Scientist: One leucine stands out on this target: it sits on a loop right beside an aspartate, a greasy spot next to a charge. The target is a DUF4369 domain-containing protein from Bacteroidota, and the binder is a 92-residue minibinder.
Target sequence: MKSFFVFISLLISGIYHAQGECAFVKDTLTIPKENKIVNGEILQATLKNKNVIQLIKADDGKYYLKLVVSENLYFDHIDLLEIRSGKKSFYAKDTKQYALNKHTGYYVVELYKNYVGTLKEDGITSIVFNKAETLFTKQDCGQVKQIAKCFYDAISIKK
Starting binder: GYAELVDERSRQIGEEQARQVRAVKANPALSDDEKDDAYDEIRQANDHAFARLYFELKRLIAGLPEAEQQRLIDRAFAHWREYDEQLRAIAA

The two are predicted to dock like this:
């Protein structure tokens, strides 16, 4: 009985010190506008709307959001891409779409620490391609919040 | 013309950015983290201002030849990137 309580206390302490894991995956990212390739550490959310959101900590010292889109969000020409997070917006100013196949492409948007902080609190509310708004469900918004919290914590560690 | 409109409106946005940056930089009550947050809020305000300029410009130039429209849009985005880079250099 006494040994069991001590064992449980040590296990609980170990669990409290072992934080939930942010499972960063290493990969490369092509920056379409700059025609360059960077190495990065990536957190990914695969959404119910079939889009994929990646948050990327690149070895060029920058942060990126990669938005992989399917037919429902694929557009031939985008001047401006707006990501709405609660009452705030982020913009891809010179949007280039990189085609993966005839039905799937992606966009790359530079991020900053405060943008990740906003995504952590509010997720993605909607994405606007020119003037066409696509709302995120609460579930998909929540998945973005989850990876953004992990990403924010990782980039907030002082070096 | 429209090029001058783009340049003047972009200059006004950039001057407001510079004014706000100077105020944040000089504020002894702000920690480094609070200054970084303030710089990011300045970037957000600039992005909204340039997005409004883009939408106004696109409406105004809709009757022009496509190549001229694209040149004017590219001009506006070049200003936007320039001021964004200036702010990144300060915040880095």
């Amino acid at each position: 009985m006494k040994s069991f309580f001590v064992f449980i206390s040590l296990l609980i302490s170990g669990i409290y010190h072992a934080q939930g894991e942010c499972a960063f995956v290493k990969d490369t990212l092509t920056i379409p506008k700059e025609n360059k390739i960077v190495n990065g550490e990536i957190l990914q959310a695969t959404l119910k709307n079939k889009n994929v959101i990646q948050l990327i900590k690149a070895d060029d010292g920058k942060y990126y959001l990669k938005l992989v889109v399917s037919e429902n969000l694929y557009f031939d020409h985008i001047d401006l891409l707006e990501i709405r997070s609660g009452k705030k917006s982020f913009y891809a100013k010179d949007t280039k779409q990189y085609a993966l196949n005839k039905h799937t492409g992606y966009y790359v948007v530079e991020l900053y620490k405060n943008y990740v902080g906003t995504l952590k609190e509010d997720g993605i509310t909607s994405i606007v391609f020119n003037k066409a708004e696509t709302l995120f469900t609460k579930q998909d918004c929540g998945q973005v919040k989850q990876i953004a919290k992990c990403f924010y914590d990782a980039i907030s560690i002082k070096k | 013309g429209y090029a001058e409109l783009v340049d003047e409106r972009s200059r006004q946005i950039g001057e407001e950015q510079a004014r706000q940056v100077r105020a944040v930089k000089a504020n002894p009550a702000l920690s480094d983290d609070e200054k970084d947050d303030a710089y990011d809020e300045i970037r957000q305000a600039n992005d909204h201002a340039f997005a409004r300029l883009y939408f106004e410009l696109k409406r105004l130039i809709a009757g022009l030849p496509e190549a001229e429209q694209q040149r004017l849009i590219d001009r506006a985005f070049a200003h936007w990137r320039e001021y964004d880079e200036q702010l990144r250099a300060i915040a880095a």
The leucine is L80. What meets it at the start?

Colleague: Binder residues Y54 and F55 on helix 2, and F77 and W80 on helix 3. Around them, binder K58 pairs with target D79, D84 with target K93, and R88 with target E110. Nothing here has been measured in a lab: the structures are computed, and each effect is called from a structure prediction model's interface score.

Scientist: Start with R43Y, on helix 2. What does R43 do?

Colleague: It lies against target Y112. The mutant is expected to be a stronger binder than the starting design, so it becomes the parent. Y43 still lies on Y112, probably a better match because two aromatic rings suit each other. Nearby, binder Q44 now hydrogen-bonds N114, and H48 bonds the backbone of S89.

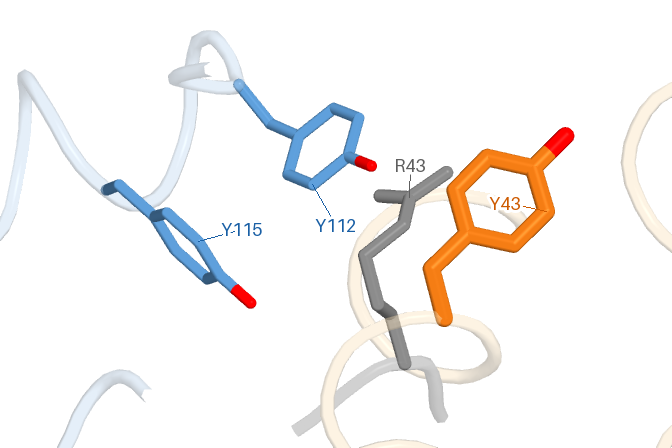
Close-up of R43Y, with the old side chain gray, the new one orange, and target residues Y112 and Y115 blue. Dashes in these pictures mark polar contacts in a single prediction; only those that persist from model to model count as bonds in the text.

Scientist: Next, F77Y on helix 3?

Colleague: F77 packs against target D79, L80 and K93. With tyrosine there, the modelled interaction gets weaker, and the parent stays. Y77 keeps L80 and K93 and adds T95, but loses D79. The added hydroxyl may simply fit poorly in a mostly greasy contact; the contacts alone don't settle it.

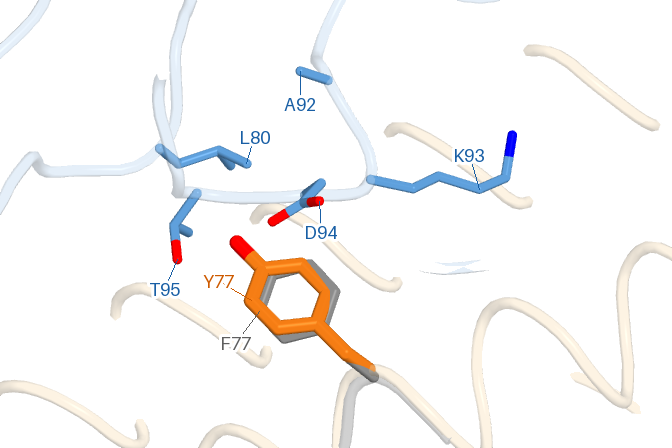
Close-up of F77Y, with the old binder laid onto the new pose, near target residues L80, A92, K93, D94 and T95.

Scientist: Then a double mutant, Q44E/F55R, both on helix 2.

Colleague: Q44 hydrogen-bonds target N114 and packs on Y115, while F55 covers L80 and Y91. By the score, the mutant is level with the parent, which is kept. E44 holds its old contacts and adds a salt bridge to target K88. R55 gives up L80 and Y91 for a salt bridge with target E82. A gain at one site may offset a loss at the other, but the pair can't be separated.

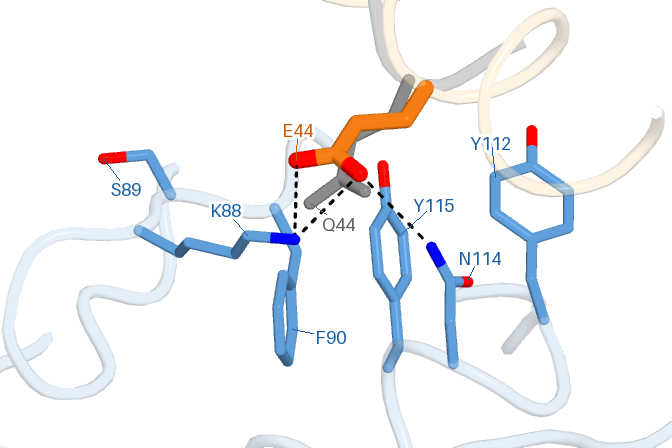
Close-up of Q44E, near target residues K88, S89, F90, Y112, N114 and Y115.

Scientist: What about D84L, on helix 3?

Colleague: D84 forms a salt bridge with target K93. Replacing it leaves the predicted binding about where it was, so the parent is unchanged. L84 only grazes K93 and Y112, and binder D33 also loses its salt bridge to target K158. Leucine can't replace the lost charge pairing, yet the score hardly registers it; the contacts don't say why.

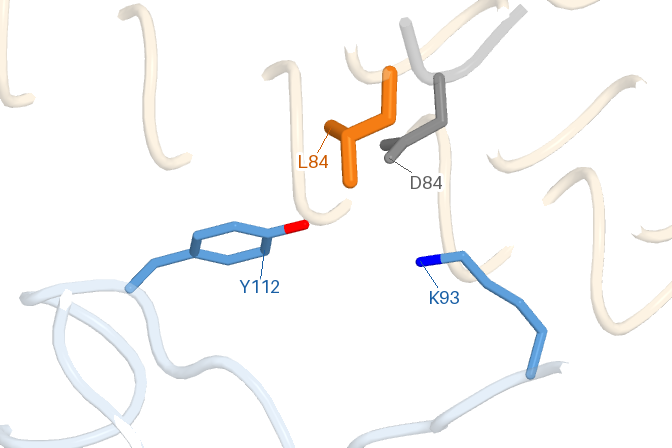
Close-up of D84L, near target residues K93 and Y112.

Scientist: And F55V/R81Q, one substitution on each helix?

Colleague: F55 covers L80 and Y91. R81 packs on K93 and pairs with D94, though it also sits near the like-charged K33. This mutant is inferior by the score, and the parent remains. V55 makes slight contact with L80, Q81 brushes K33 and E34, and binder W80 comes off L80. Both new side chains are smaller and one has lost its charge, so either could be responsible.

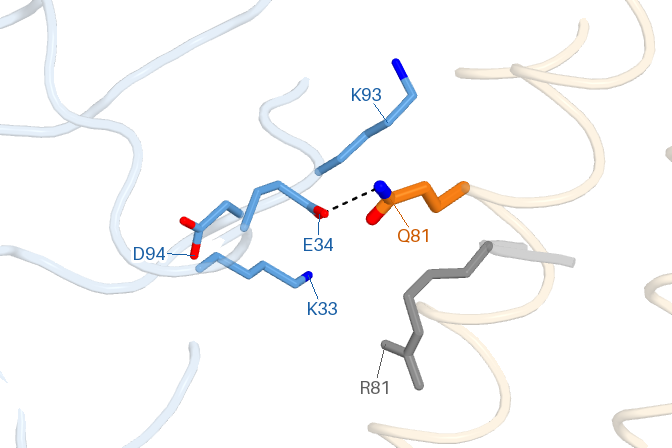
Close-up of R81Q, near target residues K33, E34, K93 and D94.

Scientist: F55E puts an acid at that same helix 2 position. What then?

Colleague: The phenylalanine it replaces packs on L80 and Y91. The mutant is expected to bind about as well as the parent, which stays. E55 leaves both residues and forms a salt bridge with target K131. The new charge pair may make up for the lost greasy contact.

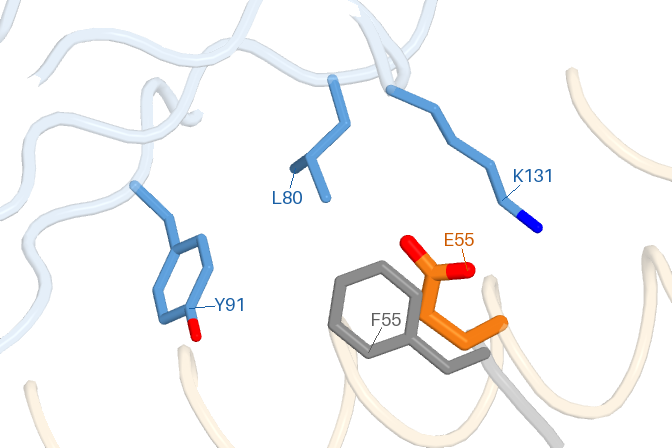
Close-up of F55E, near target residues L80, Y91 and K131.

Scientist: Q70R, at the start of the helix 3 contacts?

Colleague: Q70 makes only light contact with target H77 and D79. With arginine, the modelled interaction gets stronger, so the parent now carries R43Y/Q70R. R70 forms a salt bridge with D79, and that opposite charge is the likely reason. It comes even though binder D47 loses its hydrogen bond to Y115.

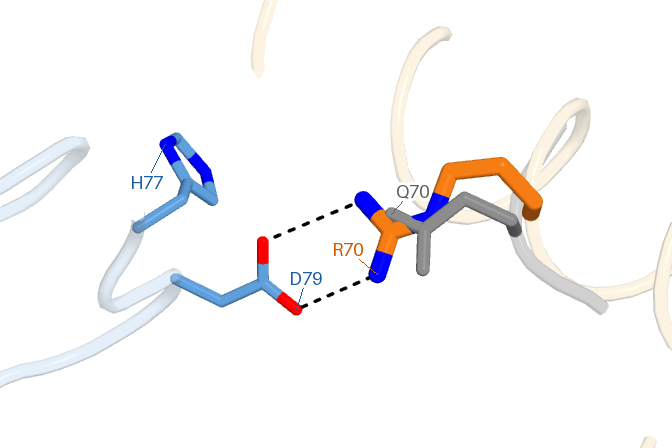
Close-up of Q70R, near target residues H77 and D79.

Scientist: On that parent, D40E/F55L?

Colleague: D40 packs on target Y112, and F55 on L80 and Y91. The score puts this mutant on a par with the parent, which is retained. E40 stays on Y112, and its side chain bonds the backbone of K113. L55 keeps only a light touch on L80. Both swaps are conservative, which may be why little changes.

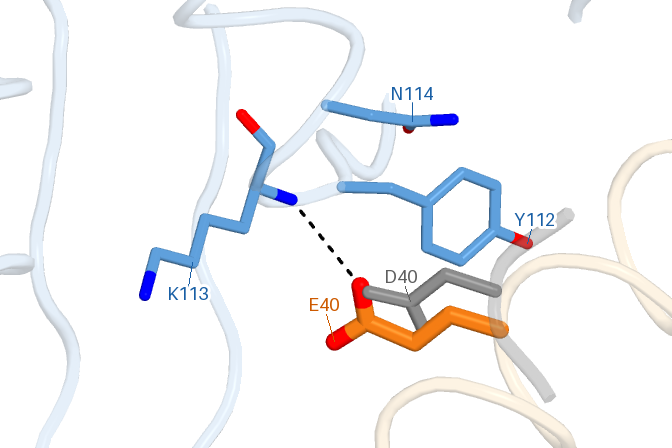
Close-up of D40E, near target residues Y112, K113 and N114.

Scientist: D84L again, now with R70 present?

Colleague: D84 is still paired with K93. This time the mutant is superior by the score, and the parent becomes R43Y/Q70R/D84L. L84 itself only skims Y112. Elsewhere, binder E41 bonds N114, and D47 packs on Y112 and bonds Y115 again. The same substitution made no difference before Q70R, so its value seems to depend on its surroundings, and the contacts don't show how.

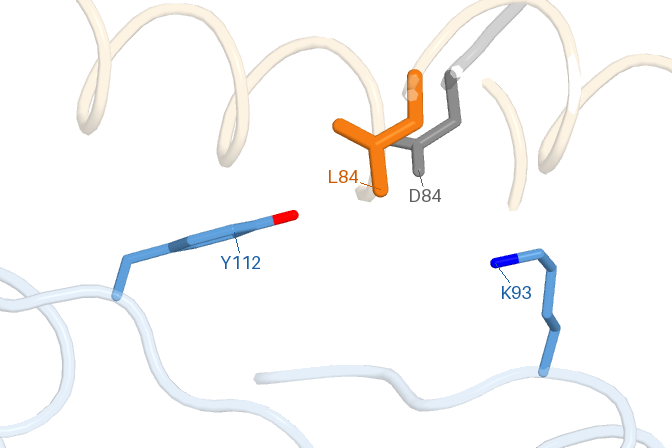
Close-up of D84L, near target residues K93 and Y112.

Scientist: Next, Q44E/A51V, both on helix 2.

Colleague: Q44 bonds N114 and packs on Y115; A51 sits on Y91. The mutant is expected to be a stronger binder, and both substitutions join the parent. E44 keeps its contacts and adds the salt bridge to K88, while V51 stays on Y91 with a larger greasy side chain. Either change could help, but they came together, so neither can take the credit.

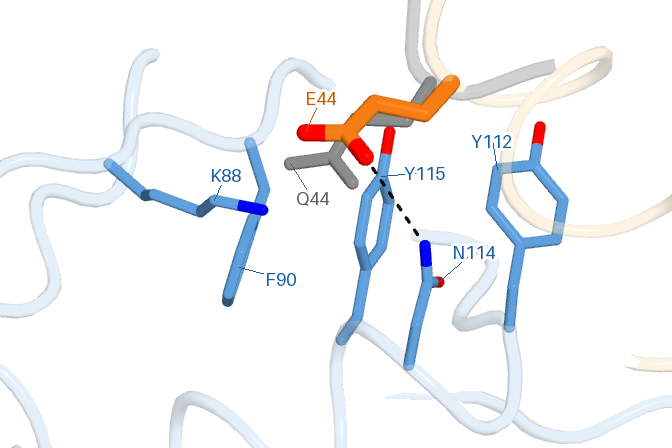
Close-up of Q44E, near target residues K88, F90, Y112, N114 and Y115.

Scientist: D40I/E41R, side by side on helix 2?

Colleague: In this parent, D40 packs on Y112 and N114, and its side chain bonds the backbone of K113 and N114. E41 lightly touches N114. The modelled interaction becomes far weaker, and the parent holds. I40 keeps only Y112, R41 finds no steady partner, and D47 and H48 lose hydrogen bonds to Y115 and the S89 backbone. Isoleucine can't make D40's side-chain bonds, and R41 reverses a charge; which matters more is unclear.

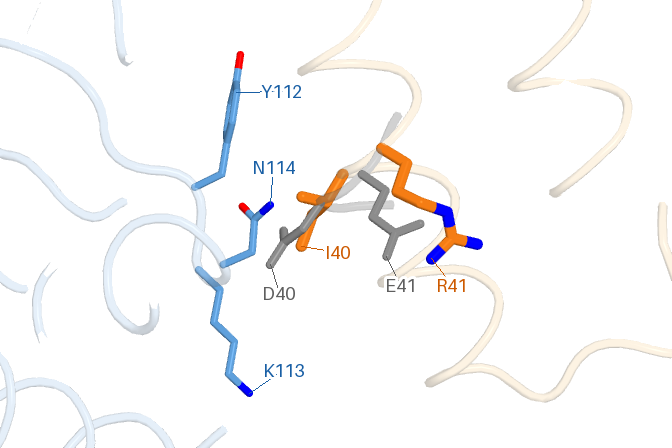
Close-up of D40I/E41R, near target residues Y112, K113 and N114.

Scientist: And D40P alone?

Colleague: It removes the same D40 contacts with Y112, K113 and N114 from play. Yet predicted binding is essentially unchanged, and the parent stays. P40 still packs on Y112 and N114, and binder D37 picks up a salt bridge with K113, which may compensate. So losing D40's side-chain bonds doesn't by itself explain the D40I/E41R result.

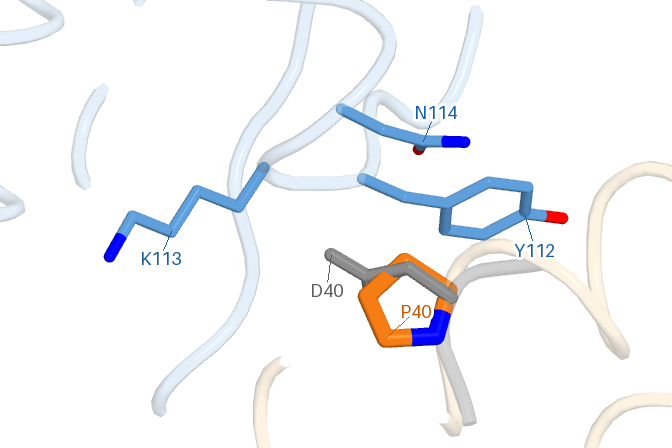
Close-up of D40P, near target residues Y112, K113 and N114.

Scientist: E85G/R88Y, on helix 3?

Colleague: E85 forms a salt bridge with target K62. R88 pairs with E110 and packs on K62 and Y112, despite K62's like charge. The double mutant is expected to be a weaker binder, so the parent is kept. G85 touches nothing steadily; Y88 still packs there and hydrogen-bonds E110. Two salt bridges are gone, a likely cost, though the two substitutions can't be told apart.

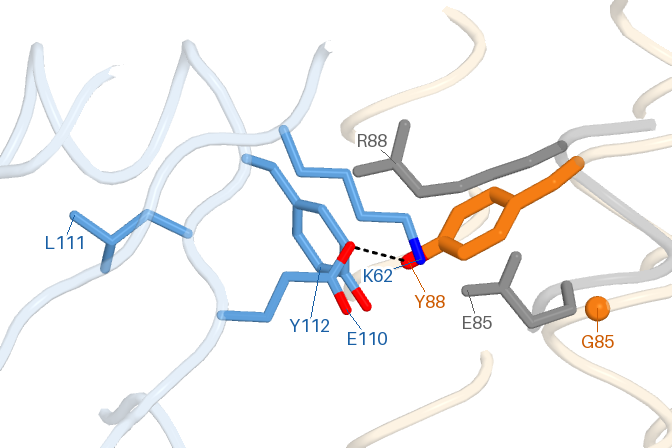
Close-up of R88Y/E85G, near target residues K62, E110, L111 and Y112.

Scientist: F55M?

Colleague: F55 packs on L80 in this parent. The swap is neutral by the score, and the parent doesn't change. M55 only brushes L80. Methionine is also greasy, so the character of the spot is largely kept.

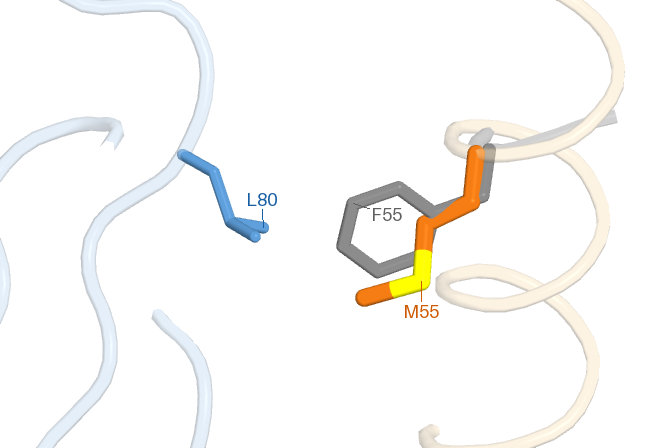
Close-up of F55M, near target residue L80.

Scientist: R88M, then, with E85 left in place?

Colleague: R88 has the E110 salt bridge and the packing on K62 and Y112. The modelled interaction gets weaker, and the parent stands. M88 keeps only Y112, and binder W80 drops off Y91 and A92. Losing the charge that pairs with E110 is the likely reason, and it fits R88Y too.

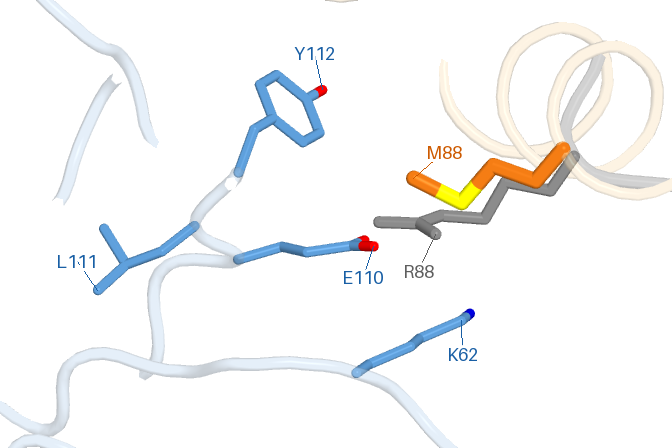
Close-up of R88M, near target residues K62, E110, L111 and Y112.

Scientist: So which design comes out on top?

Colleague: The parent with R43Y/Q44E/A51V/Q70R/D84L, which is far superior to the starting design by the score. Whether it really binds is unknown.
Final binder: GYAELVDERSRQIGEEQARQVRAVKANPALSDDEKDDAYDEIYEANDHAFVRLYFELKRLIAGLPEAEQRRLIDRAFAHWREYLEQLRAIAA

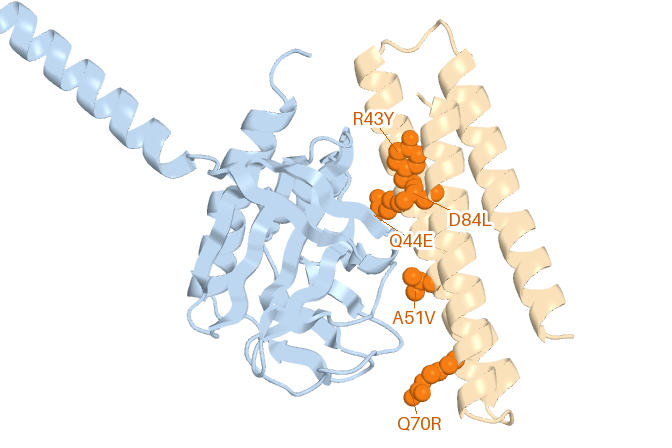
The whole final complex, target pale blue and binder pale orange, with the side chains that differ from the start as orange spheres.

Scientist: What does this target want from a binder?

Colleague: The predictions favor an aromatic at 43 against Y112, and arginine at 88 facing E110; both replacements tried at 88 scored worse, one of them alongside E85G. They favor phenylalanine over tyrosine at 77, near L80 and K93. Arginine at 70 helped when it went in, though in the final model D79 pairs with K58 and R70 shows no clear contact.

Scientist: And the less certain positions?

Colleague: Glutamate at 44 can reach K88, but it was level beside F55R and better beside A51V, so its own worth is unproven. Leucine at 84 helped only once R70 was present. Position 55 is forgiving: glutamate and methionine alone were neutral, as were arginine and leucine in pairs, while valine did worse only alongside R81Q. Position 40 accepts proline, and glutamate in a pair.

Scientist: What should be avoided?

Colleague: Removing the charge at 88, adding a hydroxyl at 77, and the D40I/E41R combination. R81Q and E85G deserve caution, since each was tried only within a losing pair. And retest a neutral substitution when its surroundings change, as D84L shows.